# Fitting a nanobody to a PilT domain protein

The target is a PilT protein domain protein from Pseudomonadota. The site considered here combines helical surfaces, bearing both hydrophobic and polar side chains, with neighbouring loops.

Target sequence: MSGKYLVDTHILLWVLNADSRLSDHHRDIFLAGREVIISAVSVAEIAIKKSIGKVTLTGDVVDILRSNGIPILGINELHAARLEHLPLHHRDPFDRLLVAQAQIEGLTLVTADRQFSSYDVALV

The binder is a 124-residue nanobody, which starts as: EVQLVESGGGVVQPGGSLRLSCAASGFGFNSGIMYWYRQAAGIERELIASIYIGDFTSYVDSVKGRFTISRDNSENTMYLQMNSLRAEDTGLYYCTAEERRRKSSGDGEDYEYWGQGTLVTVSS

The predicted pose of the binder on its target:
């Protein structure tokens, strides 16, 4: 997994919706064909947000990811156990799981959320 | 101002191929999503193919494996390669583009752009 990018939920949504909040820097990661990974945590967060009307998407996120060969990273026991030892910078369990996955798998987290800089994780 | 101009439509026999082009001006492929729609006589327009930031693609089932959407960012042109054409593929083909302009609050407007269409006729 080293040298690959774990994309946070908001960045994925901004890519799939062509949202202007997506920075040029983050857009270039996708345009350059860098190896990106999506967490099953993000898929769950999107599903929840769609179910309560907080997000709209054209198309199905899992279908898009699978059809384009983008790996979906599952949660394992090492990811989950890491949560016990994470500093309490976030209360959002989705964000905390993403950090744990990035740390365990050695991934660079792609995010616009400045709060992630408080963790020991590579960021862009 | 955004302008989309389709070309490449024509008359072709069943089993044949056509390549449609969509030349864009005033629209950056790096920052938007593009689509192909088609409209048969007496039927509502249907979305048939999508291309997202990062060149992720999506297709409706009726064209999967036969049609390929692509784009060339240096030429600012999107393409639809149509193979194994069938009579039911006859219709007016539109290229479209979409972007969502958002403030940091998440408020904003959706923009949708349409070309004038190019006619594809599949007949023996």
């Amino acid at each position: 997994m080293s040298g690959k990018y774990l994309v946070d939920t908001h960045i994925l949504l901004w890519v799939l919706n062509a949202d202007s909040r997506l920075s040029d820097h983050h857009r270039d990661i996708f345009l350059a064909g860098r190896e990106v990974i999506i967490s099953a945590v993000s898929v769950a967060e999107i599903a929840i947000k769609k179910s309560i009307g907080k997000v709209t998407l054209t198309g199905d996120v899992v279908d898009i990811l699978r059809s384009n060969g983008i790996p979906i990273l599952g949660i394992n026991e090492l990811h989950a156990a890491r949560l016990e030892h994470l500093p309490l910078h976030h209360r959002d369990p989705f964000d905390r799981l993403l950090v744990a996955q990035a740390q365990i798998e050695g991934l660079t987290l792609v995010t616009a959320d400045r709060q992630f800089s408080s963790y020991d994780v590579a960021l862009v | 101002e955004v302008q989309l101009v389709e070309s490449g439509g024509g008359v072709v026999q069943p089993g044949g191929s056509l390549r449609l082009s969509c030349a864009a001006s005033g629209f950056g492929f790096n920052s938007g999503i593009m689509y192909w729609y088609r409209q048969a006589a007496g039927i509502e327009r249907e979305l048939i193919a999508s291309i997202y930031i990062g060149d992720f693609t999506s297709y409706v089932d009726s064209v999967k494996g036969r049609f390929t959407i692509s784009r060339d960012n240096s030429e600012n042109t999107m393409y639809l390669q149509m193979n194994s054409l069938r009579a039911e593929d006859t219709g007016l083909y539109y290229c479209t583009a979409e972007e969502r302009r958002r403030k940091s609050s998440g408020d904003g407007e959706d923009y949708e752009y349409w070309g004038q269409g190019t006619l594809v006729t599949v007949s023996s």

Numbering is sequential along each chain and follows no antibody scheme. All structures and outcomes here are computed, and none has been confirmed by experiment. Each mutant is built on and compared with the best design so far, called the template.

## The three binding loops

Problem: Do Ile33Thr in CDR1 and Ile53Leu in CDR2 leave the binder's predicted affinity intact?

Solution: No, predicted affinity actually increases. Binder Ile33 rests against target Asn17 and Ala18, whereas Thr33 hydrogen-bonds to the backbone of target Leu16. Binder Leu53 keeps the isoleucine's contact with target Val15 and trades Ala18 for Arg27, Phe30 and Leu31. Leucine branches farther from the backbone, which may suit this largely hydrophobic patch.

Elsewhere, binder Arg100 gains contact with target Asp19, and binder Tyr52 loses its hydrogen bond to the backbone of target Thr58. Both substitutions enter the template and share the credit.

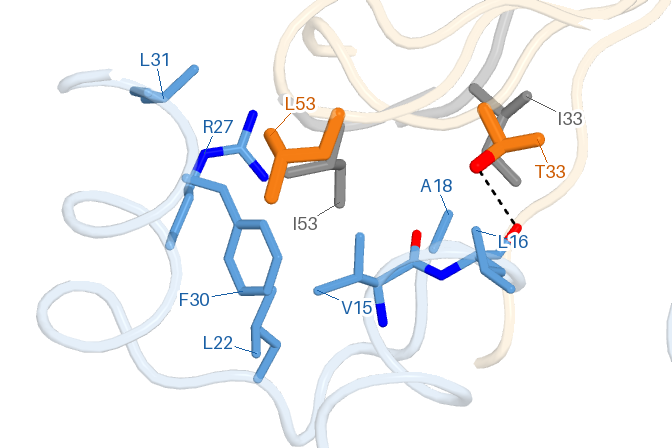
Ile53Leu and Ile33Thr, with old side chains gray and new ones orange, beside target Val15, Leu16, Ala18, Arg27, Phe30 and Leu31 in blue. The close-ups each come from a single predicted structure, whose polar contacts are dashed; the description keeps to bonds found in a majority of the models.

Problem: Is the Asn30Asp, Glu98Asp, Arg101Tyr mutant predicted to be worse at binding than the template?

Solution: Yes, it is predicted to be far worse. The original residues only graze the target, Glu98 doing so around target Leu16 to Ala18 and Thr58. The mutant cannot be placed reliably, and such light contacts do not explain the loss. The template stays.

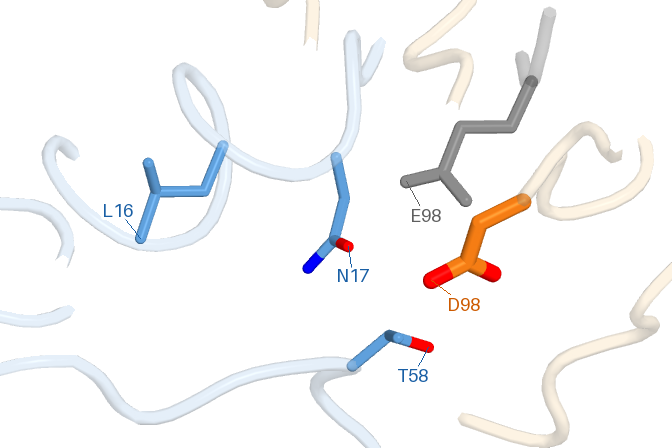
Glu98Asp near target Leu16, Asn17 and Thr58.

Problem: Would one anticipate the Asn30Gln, Arg100Ser mutant to bind less well than the template?

Solution: Yes, much weaker binding is predicted, with no dependable pose. Binder Asn30 merely brushes target Arg27. Binder Arg100, however, lies against target Asn17 and Asp19, pairs its backbone with those of Ala18 and Ser20, and hydrogen-bonds to Thr56. Serine is probably too short to span these target loops, though its effect is not isolated. Neither substitution is kept.

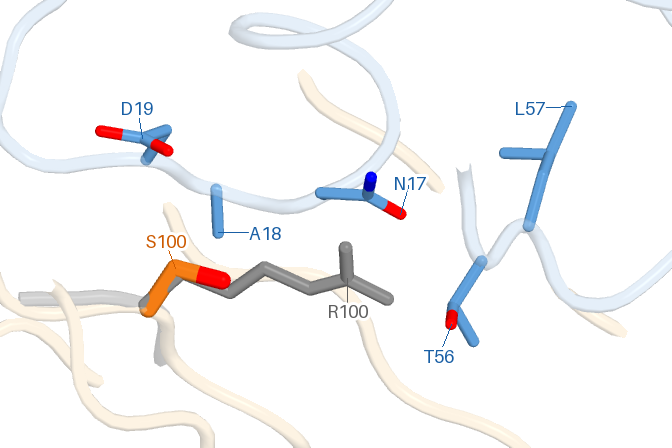
Arg100Ser near target Asn17, Ala18, Asp19 and Thr56.

Problem: Do Gly32Glu, Tyr52Glu and Arg102Phe leave predicted affinity intact?

Solution: No, predicted affinity drops sharply, and the binder's placement becomes uncertain. In the template, Gly32 skims target Ala18 and Tyr52 covers target Leu16 and Ile64. Binder Arg102 lies along target Asp19 and Arg21, despite the latter's like charge, and its backbone bonds to target Ser20. A carboxylate facing hydrophobic residues could be costly, as could phenylalanine on a polar loop. The mutant is dropped.

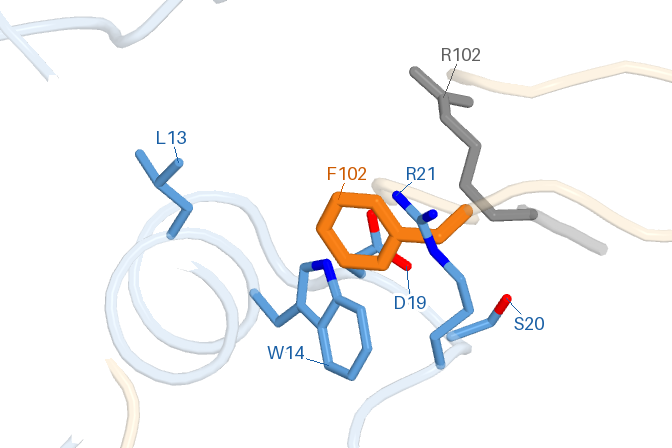
Arg102Phe, laid onto the template's pose, near target Leu13, Trp14, Asp19, Ser20 and Arg21.

Problem: Is the Arg100Leu, Arg102Asn mutant modelled as a worse binder than the template?

Solution: Yes, it is modelled as far worse, and no convincing complex emerges. Both arginines normally hold the stretch from target Asn17 to Arg21. Leucine cannot make side-chain hydrogen bonds, asparagine has less reach, and neither offers a positive charge near target Asp19. Any of these may contribute, and the template is unchanged.

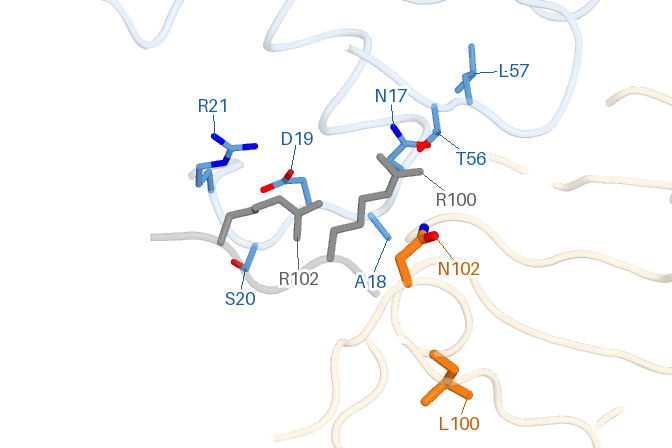
Arg100Leu and Arg102Asn, laid onto the template's pose, near target Asn17 to Arg21 and Thr56.

Problem: Would one expect weaker binding from the Tyr35Gly, Tyr52Phe mutant?

Solution: Yes, far weaker binding is expected, and the pose is unresolved. Glycine removes the ring that binder Tyr35 sets against target Thr58. Phenylalanine could in principle still cover target Leu16 and Ile64, so the glycine is the likelier cause, although this pair cannot settle it. Both tyrosines stay.

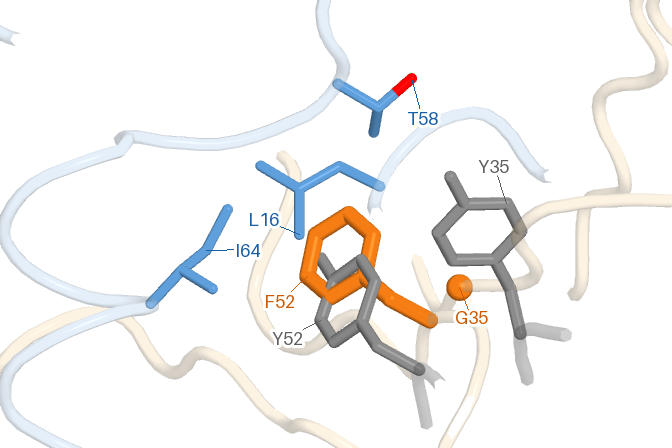
Tyr52Phe and Tyr35Gly near target Leu16, Thr58 and Ile64.

## CDR2 at the target's Asn68 helix, CDR3 at its Ser20 loop

Problem: Do Phe56Leu, Ser58Asp and Asp107Glu leave computed affinity intact?

Solution: No, computed affinity in fact rises. Binder Leu56 retains the phenylalanine's contacts with target Asn68 and Ile70 but gives up Phe30. Binder Ser58 hydrogen-bonds to target Asp63, whereas Asp58 nestles against target Asp63 and Ile64 and hydrogen-bonds to Ser67. This broader fit may outweigh repulsion between the neighbouring aspartates. Binder residue 107 makes no lasting contact in either form. All three substitutions join the template.

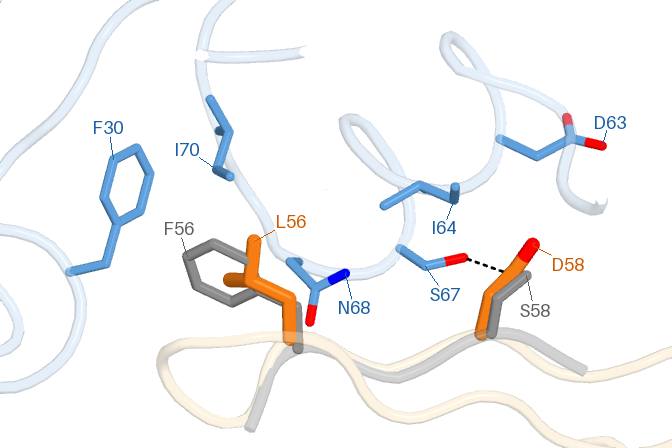
Phe56Leu and Ser58Asp near target Phe30, Asp63, Ile64, Ser67, Asn68 and Ile70.

Problem: Is the Arg102Pro, Ser105Pro mutant predicted to bind worse than this template?

Solution: Yes, the prediction is far worse, with no trustworthy pose. Binder Ser105 has no regular partner on the target, but Arg102 engages target Asp19 to Arg21. Proline removes that long side chain and restricts the backbone, so the pair may also reshape CDR3. Neither is carried forward.

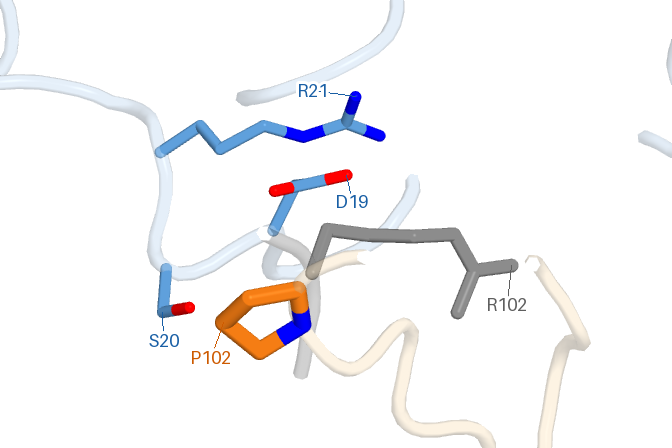
Arg102Pro near target Asp19, Ser20 and Arg21.

Problem: Would one anticipate the Asp55Asn, Arg102Pro mutant to bind less well than the template?

Solution: Yes, much weaker binding is predicted. Binder Pro102 only brushes target Ser20, losing the arginine's packing and backbone hydrogen bond. Binder residue 55 moves from the edge of target Asn68 onto Leu31.

The wider interface shifts too. Binder Thr33 loses its bond to target Leu16, and binder Leu53 exchanges target Arg27 and Phe30 for Ala18. A new hydrogen bond from binder Tyr35 to target Thr58, and contact between binder Leu56 and target Ile64, apparently cannot compensate. The template stands.

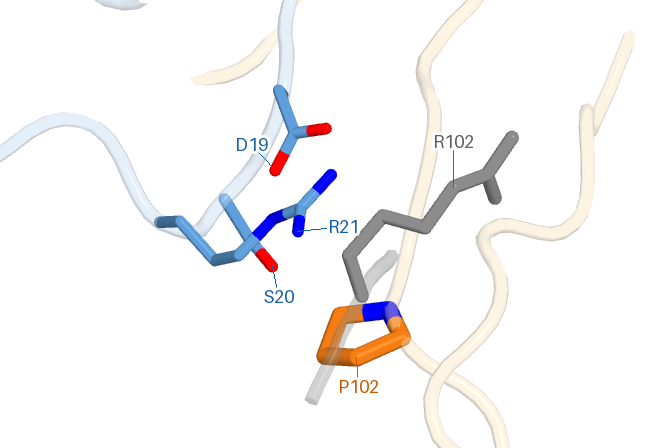
Arg102Pro beside target Asp19, Ser20 and Arg21.

Problem: Do Thr57Lys, Arg100Gly and Asp110Leu leave predicted affinity intact?

Solution: No, predicted affinity drops. Binder Gly100 replaces the arginine's network with a backbone bond to target Asn17, and binder Arg102 loses its hold on target Asp19 and Ser20. Binder Leu110, unlike the aspartate, settles against target Asn17 and Thr56, perhaps partly filling the vacated space. Binder residue 57 keeps its backbone bond to target Asn68. This mutant is set aside.

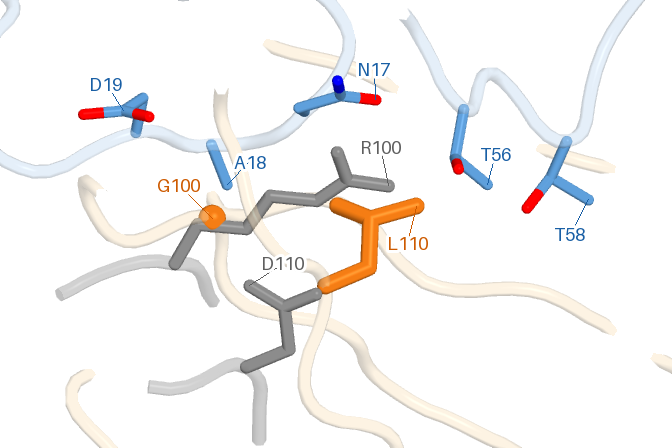
Arg100Gly and Asp110Leu near target Asn17, Ala18, Asp19, Thr56 and Thr58.

Problem: Is the Asp55Asn, Thr57Lys mutant predicted to be worse at binding than the template?

Solution: No, it is predicted to be better, and it becomes the template. The contacts do not explain why: binder residue 55 still grazes target Asn68, and residue 57 still bonds to it through the backbone. Both substitutions make CDR2 less negative, which might help near target Asp63. Their success together suggests that the two preceding mutants suffer mainly from their CDR3 changes.

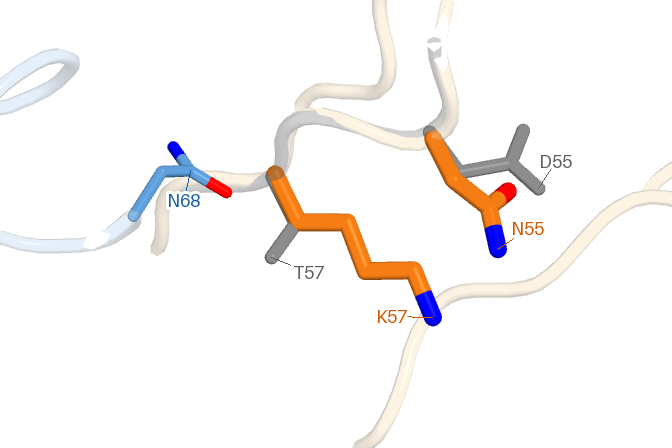
Thr57Lys and Asp55Asn near target Asn68.

## CDR3 and its neighbours

Problem: Would one expect the Arg100Gly, Ser105Pro mutant to bind less well than the template?

Solution: Yes, far weaker binding is expected. Binder Gly100 retains no steady contact, Pro105 adds none, and binder Arg102 loses its backbone bond to target Ser20. That bond disappears in both Arg100Gly mutants, suggesting that Arg100 also helps position the adjoining loop. The template is retained.

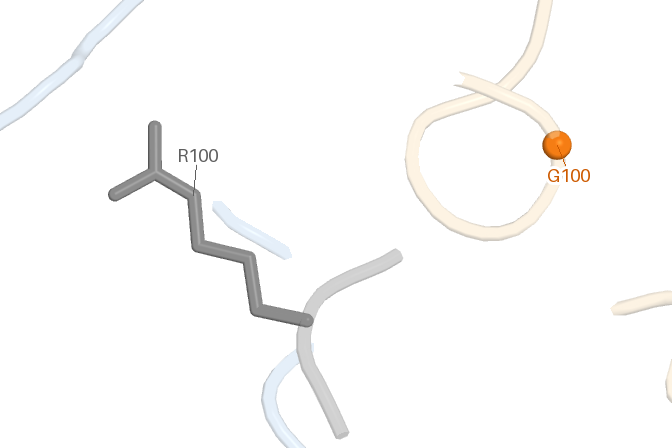
Arg100Gly, with the old binder laid onto the new pose and no target residue near enough to draw.

Problem: Do Arg102Pro, Gly108Thr and Asp110Leu leave modelled affinity intact?

Solution: No, modelled affinity falls steeply. Binder Pro102 again only skims target Ser20, and binder Arg100 loses its bond to the backbone of target Thr56. Binder Thr108 gains contact with target Arg21, seemingly too little to compensate. Binder Leu110 finds no steady partner here, perhaps because Arg100 occupies its earlier spot. None of the three is kept.

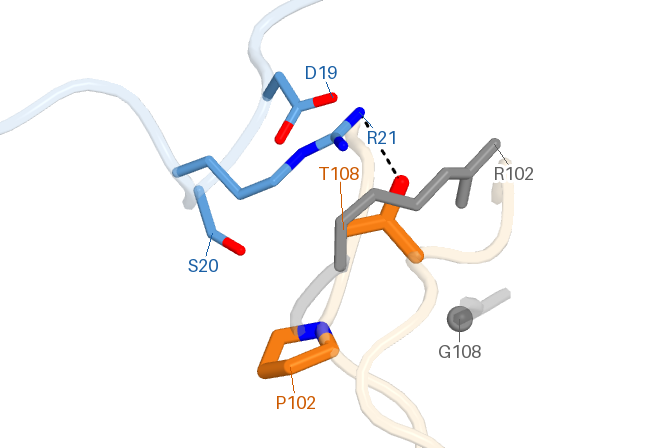
Arg102Pro and Gly108Thr near target Asp19, Ser20 and Arg21.

Problem: Is the Tyr35Thr, Arg102Leu mutant computed to bind worse than the template?

Solution: Yes, it is computed to be far worse, without a reliable pose. Threonine may not reach target Thr58 as the tyrosine does, and leucine seems ill suited to the charged target Asp19 and Arg21. Phenylalanine, asparagine, proline and leucine at binder position 102 all accompany large losses. This points to the arginine side chain itself, although it is never changed alone. The template stays.

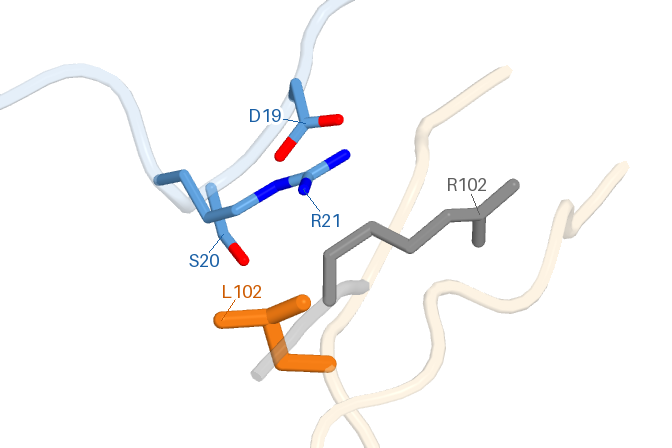
Arg102Leu near target Asp19, Ser20 and Arg21.

## The rim and the hydrophobic patch

Problem: Would one anticipate weaker binding from the Asn30Asp, Lys57Arg, Arg101Ser mutant?

Solution: Yes, weaker binding is predicted. Yet binder Asp30 turns a glancing contact with target Arg27 into a salt bridge, and binder Ser31 also comes to rest on that arginine. Binder Arg57 keeps the backbone bond to target Asn68, and Ser101, like its predecessor, brushes target Ser20. The contacts leave the decline unexplained, and a new salt bridge is evidently no guarantee. The mutant is dropped.

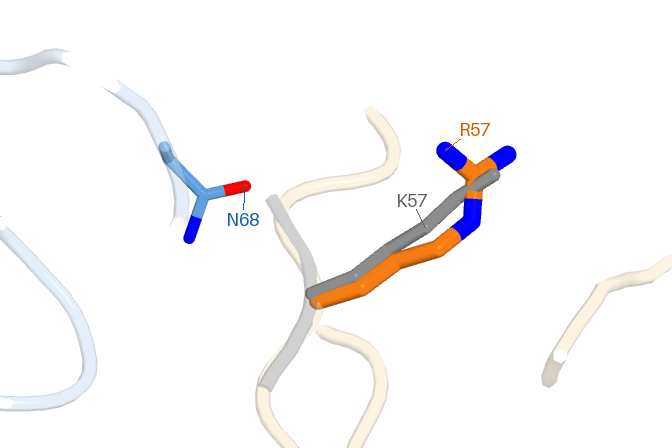
Lys57Arg near target Asn68.

Problem: Do Leu53Gln, Leu56Asn and Glu98Ser leave predicted affinity intact?

Solution: No, predicted affinity drops greatly, and the complex has no clear arrangement. Polar amides replace the leucines that cover target Val15, Phe30, Leu31 and Ile70, and burying them there is probably costly. Serine may also be too short for the hydrogen bond that binder Glu98 makes to target Thr58 in this template. None is adopted.

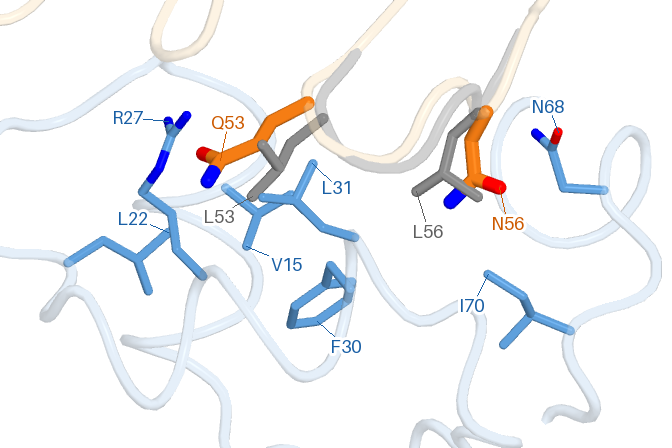
Leu53Gln and Leu56Asn, laid onto the template's pose, near target Val15, Arg27, Phe30, Leu31, Asn68 and Ile70.

## The whole interface

The best design carries Ile33Thr, Ile53Leu, Asp55Asn, Phe56Leu, Thr57Lys, Ser58Asp and Asp107Glu. It is predicted to bind far better than the start, with a confidently modelled interface.

Final sequence: EVQLVESGGGVVQPGGSLRLSCAASGFGFNSGTMYWYRQAAGIERELIASIYLGNLKDYVDSVKGRFTISRDNSENTMYLQMNSLRAEDTGLYYCTAEERRRKSSGEGEDYEYWGQGTLVTVSS

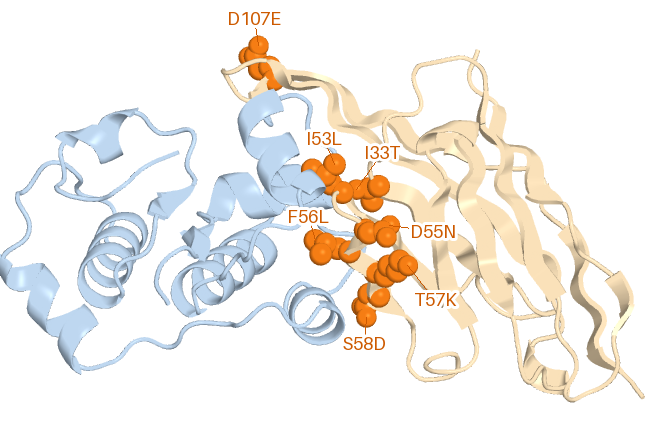
The final complex, with the target pale blue, the binder pale orange and side chains that differ from the start as orange spheres.

Every mutant combines substitutions, so the lessons for single positions are inferences. In CDR2, the predictions favor hydrophobic cover: Tyr52 over target Leu16 and Ile64, Leu53 over target Val15, Phe30 and Leu31, and Leu56 by target Asn68 and Ile70. Alongside these they favor neutral Asn55, Lys57 with its backbone bonded to target Asn68, and Asp58 within hydrogen-bonding reach of target Ser67. In CDR1, they favor a small polar Thr33 at the backbone of target Leu16 and an aromatic Tyr35 against target Thr58.

In CDR3, the predictions favor long, charged side chains: Glu98 reaching target Thr58, Arg100 spanning target Asn17 and Thr56, and Arg102 lying along target Asp19 to Arg21. They argue against replacing either of these arginines, adding proline to this part of the loop, shrinking Tyr35, or setting polar side chains on the target's hydrophobic patch.